# Minibinder variants against a Streptosporangiaceae aminoglycoside phosphotransferase

The binder covered a mostly helical surface of an aminoglycoside phosphotransferase from Streptosporangiaceae. Aromatic rings lay there among small side chains, with a methionine, several acidic residues and a stretch of loop nearby.

Target sequence: MNKAVFDEVSVLWAEHMGLTFPDGLRGVEIHGEPVAYLDFCMAGPLTSYVGSRRGVLDPDQLQTVRECARDLRALLPRVHRRENRAYVARLLRIADLIIGDATDQESSL

Starting minibinder, 80 residues: SDYPEIVKENAPAMNKAIEKLRNGEKLTKEDKEALAQAYQILKILWKEAKENPELHAQLLSKTSKADQLSFLVDYVEANQ

Co-folded model of the target and the binder:
């Protein structure tokens, strides 16, 4: 586990949980998925990552994060209002940190 | 906020989608929208839990997305 990555994810996740889903993203879709559903899809893996205190995801959870990151990254260029962009960007940052940490752990084996 | 009324009005759809999630069933667009709505309300409940240690402990005891969402619906119905 990379402690610096785990600490940053934990902070960003806590901040995300305190935010209201932006009205401007309501009803918006990317690749046929409602953006609000992507937000929900991230919640399970992130709760496990932070809650385990070991920063470990099983393969299915990691795959969910990777799929969400792909959609969030495709969405971000279409989002222009600062509040909406910040919400999406924070969630994408969390996903990228987790993916990067998982990749580093695989390389260390 | 008025999230208890929203949950009460949408509980049948939320409970259906939650049970499908728990069982690994394929989700319709309507199911995904119900789950997303319930999750946004769950975030509000987590915010309230910061000031309520008993509620916080109850939420932490739920180990799956489905269980946390079921807790939300049950919590609202019990307090309405």
């Amino acid at each position: 586990m990379n402690k610096a990555v785990f600490d940053e994810v934990s902070v960003l996740w806590a901040e995300h949980m305190g935010l209201t889903f932006p009205d401007g993203l309501r009803g918006v879709e990317i690749h046929g998925e409602p953006v609000a559903y992507l937000d929900f899809c991230m919640a399970g893996p992130l709760t496990s990552y932070v809650g385990s205190r070991r920063g470990v995801l099983d393969p299915d959870q990691l795959q969910t994060v990777r799929e969400c990151a792909r959609d969030l990254r495709a969405l971000l260029p279409r989002v222009h209002r600062r509040e909406n962009r910040a919400y999406v960007a924070r969630l994408l940052r969390i996903a990228d940190l987790i993916i990067g940490d998982a990749t580093d752990q695989e390389s260390s084996l | 906020s008025d999230y208890p009324e929203i949950v009460k009005e949408n509980a049948p759809a939320m409970n259906k989608a939650i049970e499908k999630l728990r069982n690994g069933e394929k989700l319709t667009k309507e199911d995904k929208e119900a789950l997303a709505q319930a999750y946004q309300i769950l975030k509000i409940l987590w915010k309230e839990a910061k000031e309520n240690p008993e509620l916080h402990a109850q939420l932490l005891s739920k180990t799956s997305k489905a269980d946390q969402l079921s807790f939300l619906v049950d919590y609202v119905e019990a307090n309405q």

All structures, and every shift in binding described here, came from computation and were never checked by experiment. Each mutant carried one swap in the binder and was ranked against the baseline, meaning the best design up to that point.

## The rim around target Glu29 and Tyr37

K29H replaced a lysine on binder helix 2 that lay against target Glu29 and formed a salt bridge with it. The predicted effect was neutral, and the baseline stayed. Histidine hydrogen-bonded to target Glu29 and touched target Pro34, which may have offset the lost charge pair.

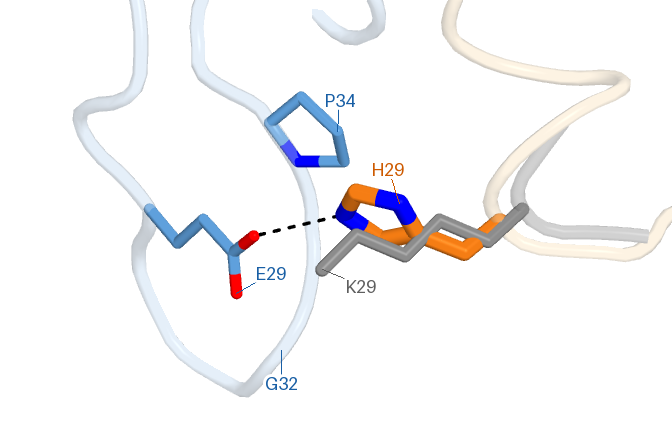
K29H beside target Glu29, Gly32 and Pro34, with the old side chain in gray, the new one in orange and target residues in blue. These views use one predicted model apiece and draw its polar contacts as dashes; the description keeps to bonds found in a majority of the models.

Binder Lys32, on the same helix, paired with target Glu33 and rested against target Tyr37. The swap K32L made no appreciable difference to predicted binding and was not kept. Leucine met target Thr47 and Gly51 because the binder docked differently, so this mutant said little about leucine at the original site.

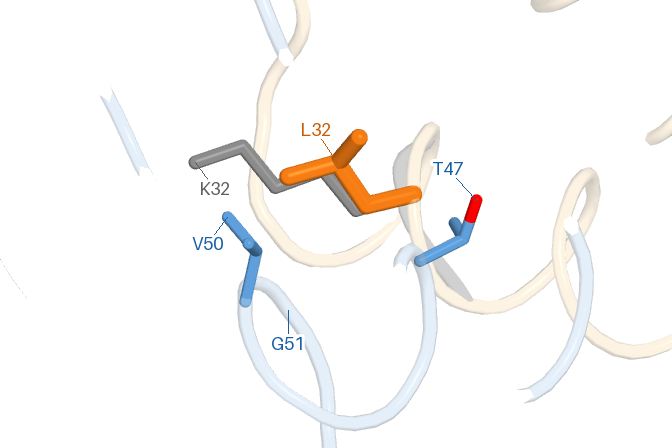
K32L with target Thr47, Val50 and Gly51, the old binder overlaid on the new pose.

L27E put an acid in place of a binder loop leucine that touched target Tyr37. Its predicted effect was neutral, and leucine remained. Glutamate hydrogen-bonded to the same tyrosine, apparently an even trade for the nonpolar contact.

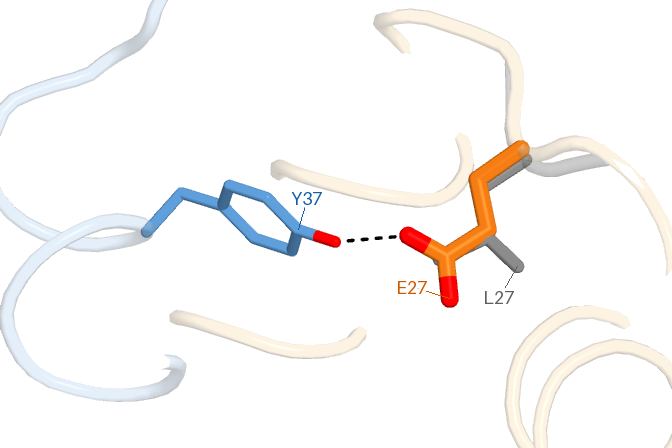
L27E next to target Tyr37.

## Binder helix 2 and the loop before it

Y39K removed a helix 2 ring that lay across target Asp39, Phe40 and Ala43. The predicted effect was strongly negative, and the swap was dropped. The mutant could not be placed reliably on the target. Lysine could in principle pair with the aspartate, but it probably could not replace the ring's broad packing surface.

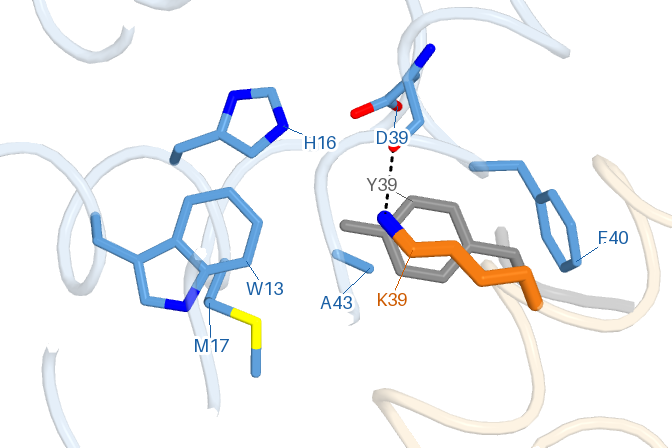
Y39K among target Trp13, His16, Met17, Asp39, Phe40 and Ala43.

K32T exchanged the binder lysine contacting target Glu33 and Tyr37 for threonine. With a negative predicted effect, it was set aside. No dependable binding geometry emerged. Leucine had given up the same salt bridge without penalty, so threonine's short reach or weaker helix propensity seemed the likelier cause.

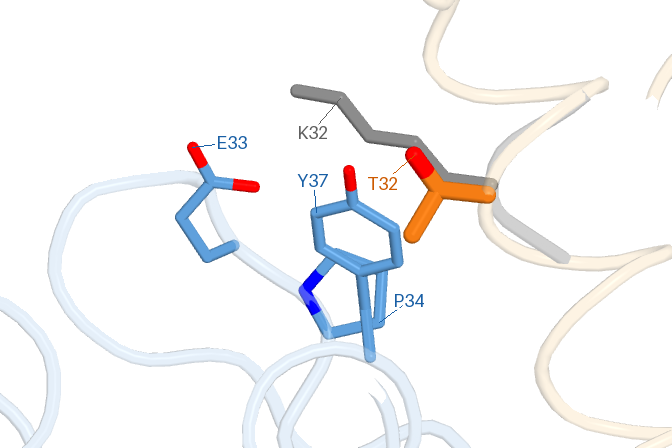
K32T overlaid on the earlier design's pose, with target Glu33, Pro34 and Tyr37.

Farther along helix 2, K43F replaced a lysine that leaned on target Met17 and hydrogen-bonded to the backbone of target Leu19. The predicted effect was negative, so lysine stayed. The mutant's placement was uncertain, but a phenyl ring cannot donate that hydrogen bond, which plausibly mattered.

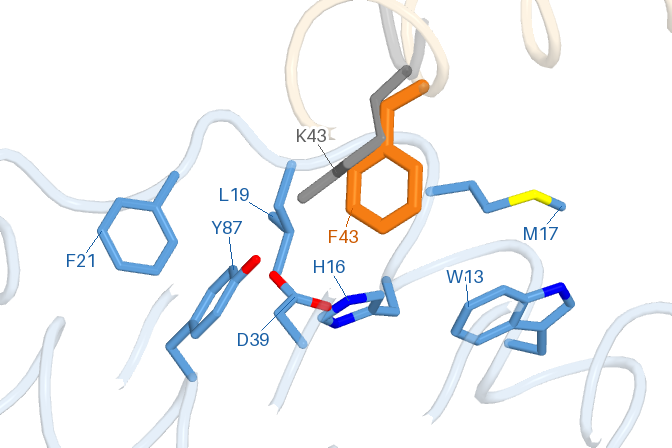
K43F with target Trp13, His16, Met17, Leu19, Phe21, Asp39 and Tyr87.

L27F enlarged the binder loop leucine resting on target Tyr37. Predicted binding was essentially unchanged, and the starting design remained the baseline. Phenylalanine touched the same tyrosine, and its extra surface found no new partner.

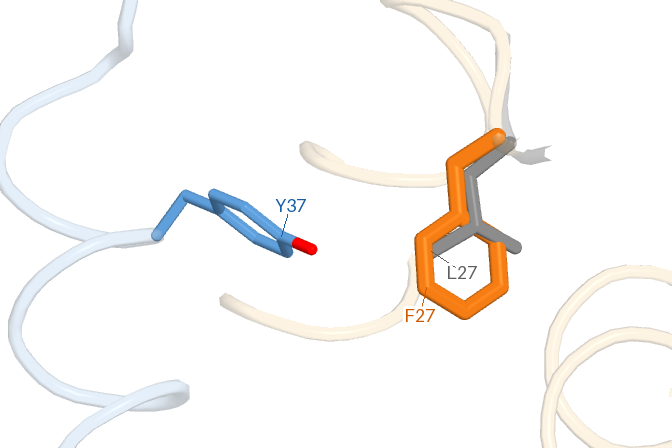
L27F beside target Tyr37.

## The patches around target Phe40 and Met17

On binder helix 4, K65L replaced a lysine that lay against target Phe40. The predicted effect was strongly positive, and this mutant became the baseline. Leucine covered target Phe40, Ala43 and Gly44, a nonpolar patch that probably suited a hydrocarbon better than a charge. Elsewhere, binder Tyr39 gained contact with target Met17, while binder Lys29 lost its salt bridge.

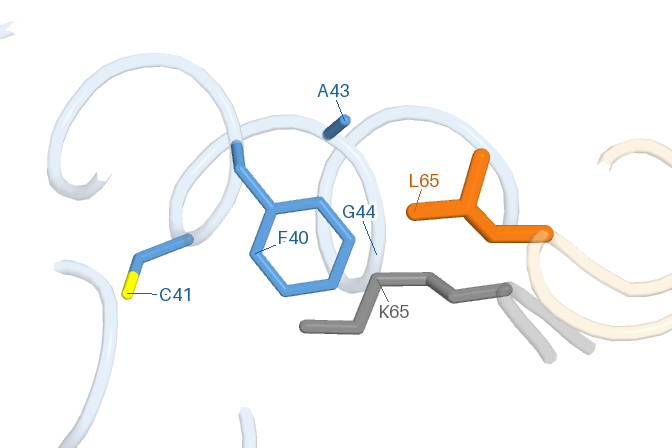
K65L with target Phe40, Cys41, Ala43 and Gly44.

K43N shortened binder Lys43, which now hydrogen-bonded to target Tyr87 in addition to its contacts with target Met17 and Leu19. A strongly negative predicted effect ruled it out. Asparagine held no lasting contact, probably because it was too short to reach. Binder Tyr39 also left target Met17, and binder Gln40 lost its hydrogen bond to target Asp39, although binder Lys29 regained its salt bridge.

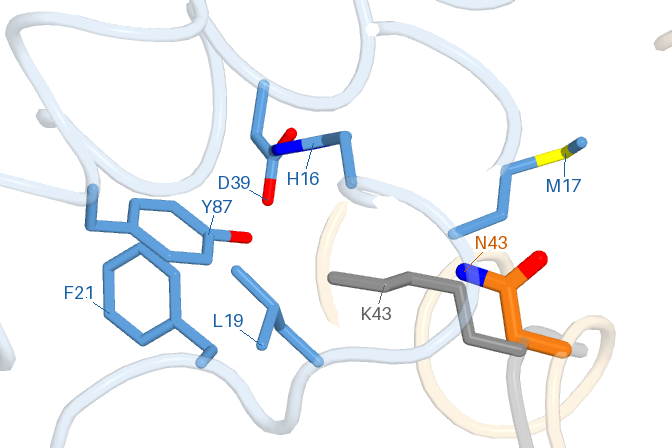
K43N with target His16, Met17, Leu19, Phe21, Asp39 and Tyr87.

K32Y placed a ring where binder Lys32 met target Glu33 and Tyr37. The predicted effect was neutral, and the swap was not carried forward. Tyrosine lay against target Tyr37 and Phe40 and hydrogen-bonded to the former's backbone. Binder Leu42, Thr63 and Leu65 picked up target Met17, Gly51 and Thr47, respectively. These gains may only have balanced the loss of the salt bridge and of binder Leu21's contact with target Phe40.

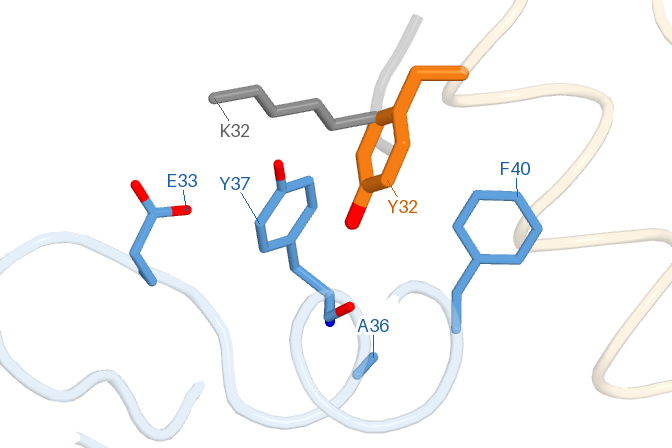
K32Y near target Glu33, Ala36, Tyr37 and Phe40.

L65V trimmed the binder leucine covering target Phe40, Ala43 and Gly44. The prediction hardly moved, and leucine was retained. Valine gave up target Ala43 but kept the other two, while binder Leu69 reached target Phe40 and binder Lys29 recovered its salt bridge. Nonpolar character seemed to matter more here than exact size.

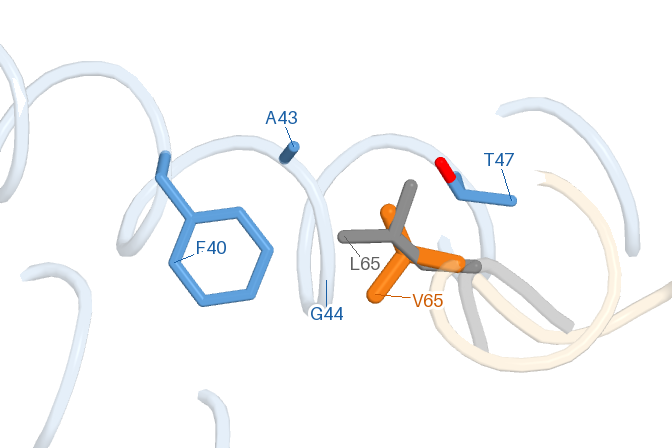
L65V with target Phe40, Ala43, Gly44 and Thr47.

K43I substituted a branched hydrocarbon for the binder lysine engaging target Met17, Leu19 and Tyr87. The predicted effect was strongly negative, and the baseline stood. Isoleucine still touched target Met17 but made neither hydrogen bond. Binder Tyr39 lost target Met17, binder Gln40 switched from target Asp39 to Arg26, and binder Lys47 bonded to the backbone of target Gly18. Together, the swaps at this position suggested a need for both length and a donor at the tip.

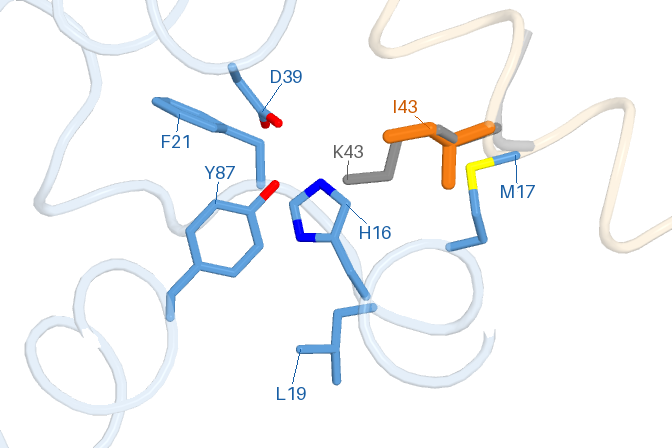
K43I among target His16, Met17, Leu19, Phe21, Asp39 and Tyr87.

## Binder helix 3, the helix 2 face and its adjoining loop

L60E introduced a charge on binder helix 3, where leucine had no persistent contact with the target. The predicted effect was strongly positive, making K65L+L60E the baseline. Glutamate had no persistent contact either, so the contacts did not explain the gain.

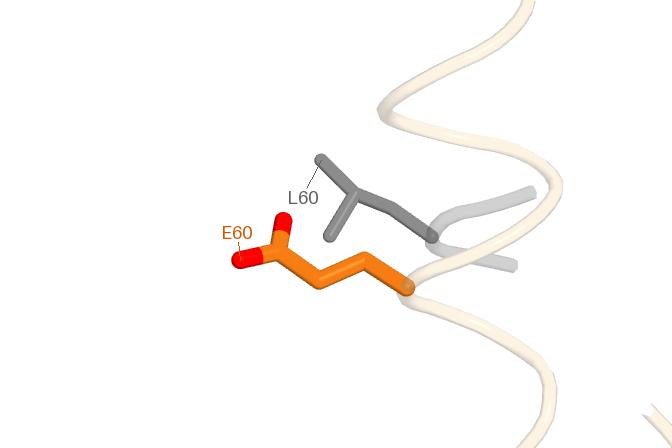
L60E, with no target residue near enough to be drawn.

Q40A cut back a helix 2 glutamine that touched target Phe21 and hydrogen-bonded to target Asp39. This swap had a negative predicted effect and was discarded. Alanine reached neither partner, and a new bond from binder Lys43 to the backbone of target His16 apparently did not compensate.

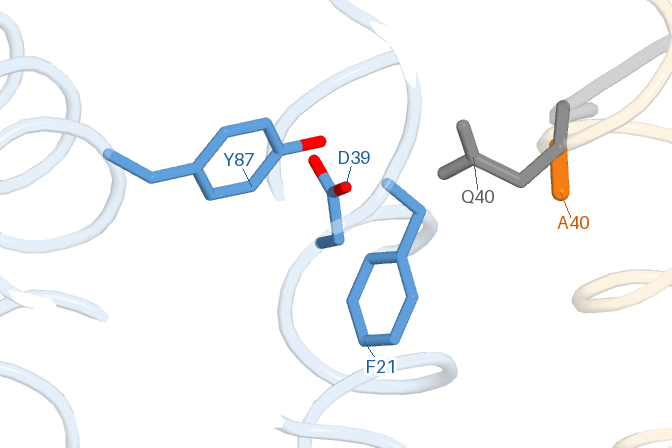
Q40A with target Phe21, Asp39 and Tyr87.

W46F reduced the helix 2 tryptophan resting on target Met17 to a single ring. The predicted effect was strongly negative, so tryptophan stayed. Phenylalanine still touched that methionine, leaving no lost partner to explain the drop. The broader indole may have covered it more fully.

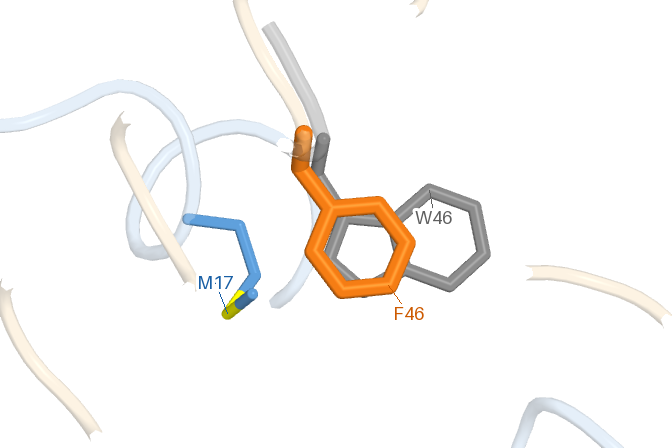
W46F beside target Met17.

A36V enlarged a helix 2 alanine that touched the target's own Ala36. Its strongly positive predicted effect earned it a place in the baseline. Valine spanned target Ala36, Tyr37 and Phe40, probably filling space that the methyl group had left open.

Nearby, binder Tyr39 gained a hydrogen bond to target Asp39, binder Gln40 moved its bond from that aspartate to target Arg26, and binder Leu42 met target Met17. Binder Lys32 lost its salt bridge, and binder Lys47 lost contact with target Gly18.

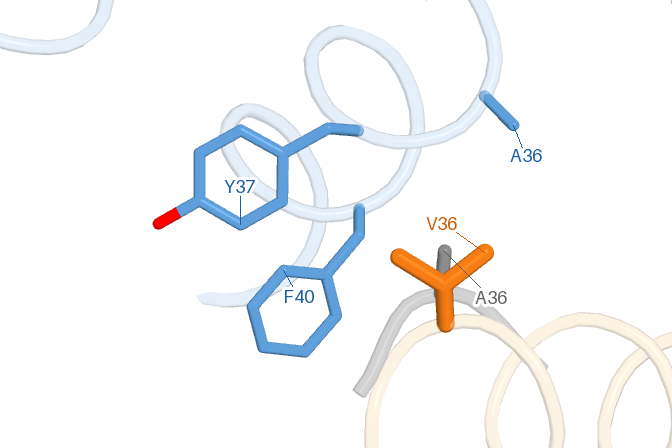
A36V with target Ala36, Tyr37 and Phe40.

L27M changed the binder loop leucine, which in this baseline no longer touched the target consistently. The predicted effect was neutral, and the swap was not adopted. Methionine found no regular partner either, consistent with a peripheral position.

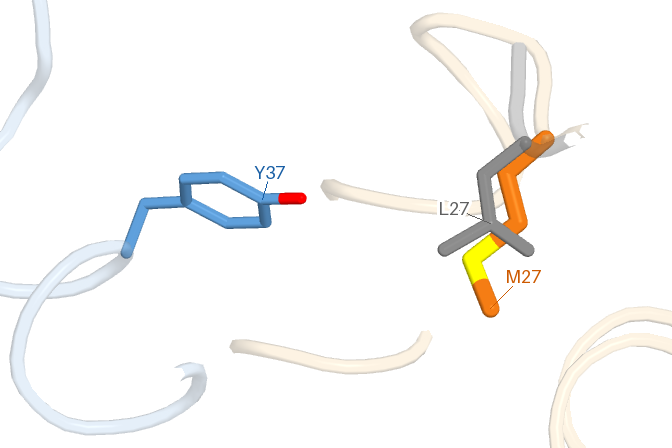
L27M with target Tyr37.

## The whole interface

The highest-ranked design was A36V+L60E+K65L, with a strongly positive predicted effect relative to the start and a confidently modelled interface.

Its sequence: SDYPEIVKENAPAMNKAIEKLRNGEKLTKEDKEALVQAYQILKILWKEAKENPELHAQLESKTSLADQLSFLVDYVEANQ

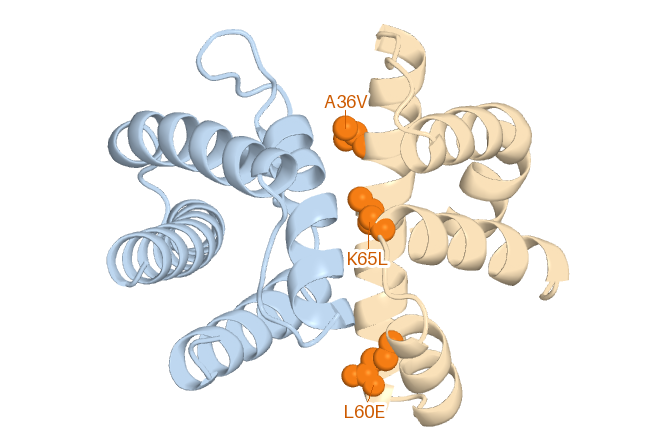
The final complex, with the target in pale blue, the binder in pale orange and side chains that differ from the start as orange spheres.

The predictions favored nonpolar cover around target Phe40. That meant valine over alanine at binder position 36 and leucine or valine over lysine at 65, with binder Leu21 and Leu35 also touching the ring. Binder Tyr39 linked this patch to target Met17 while hydrogen-bonding to target His16 and Asp39.

Around target Met17, they favored the large ring of binder Trp46 and the long donor side chain of binder Lys43, which reached target His16, Tyr87 and the Leu19 backbone. Binder Gln40 supplied polar reach toward target Arg26. Away from the contact surface, glutamate outranked leucine at binder position 60 for reasons that remained unclear.

Binder positions 27 and 29 tolerated the swaps tried, and the rim salt bridges appeared dispensable. The changes to avoid in the binder, according to the predictions, were threonine at 32, lysine at 39, alanine at 40, a smaller ring at 46, and a short or purely nonpolar side chain at 43.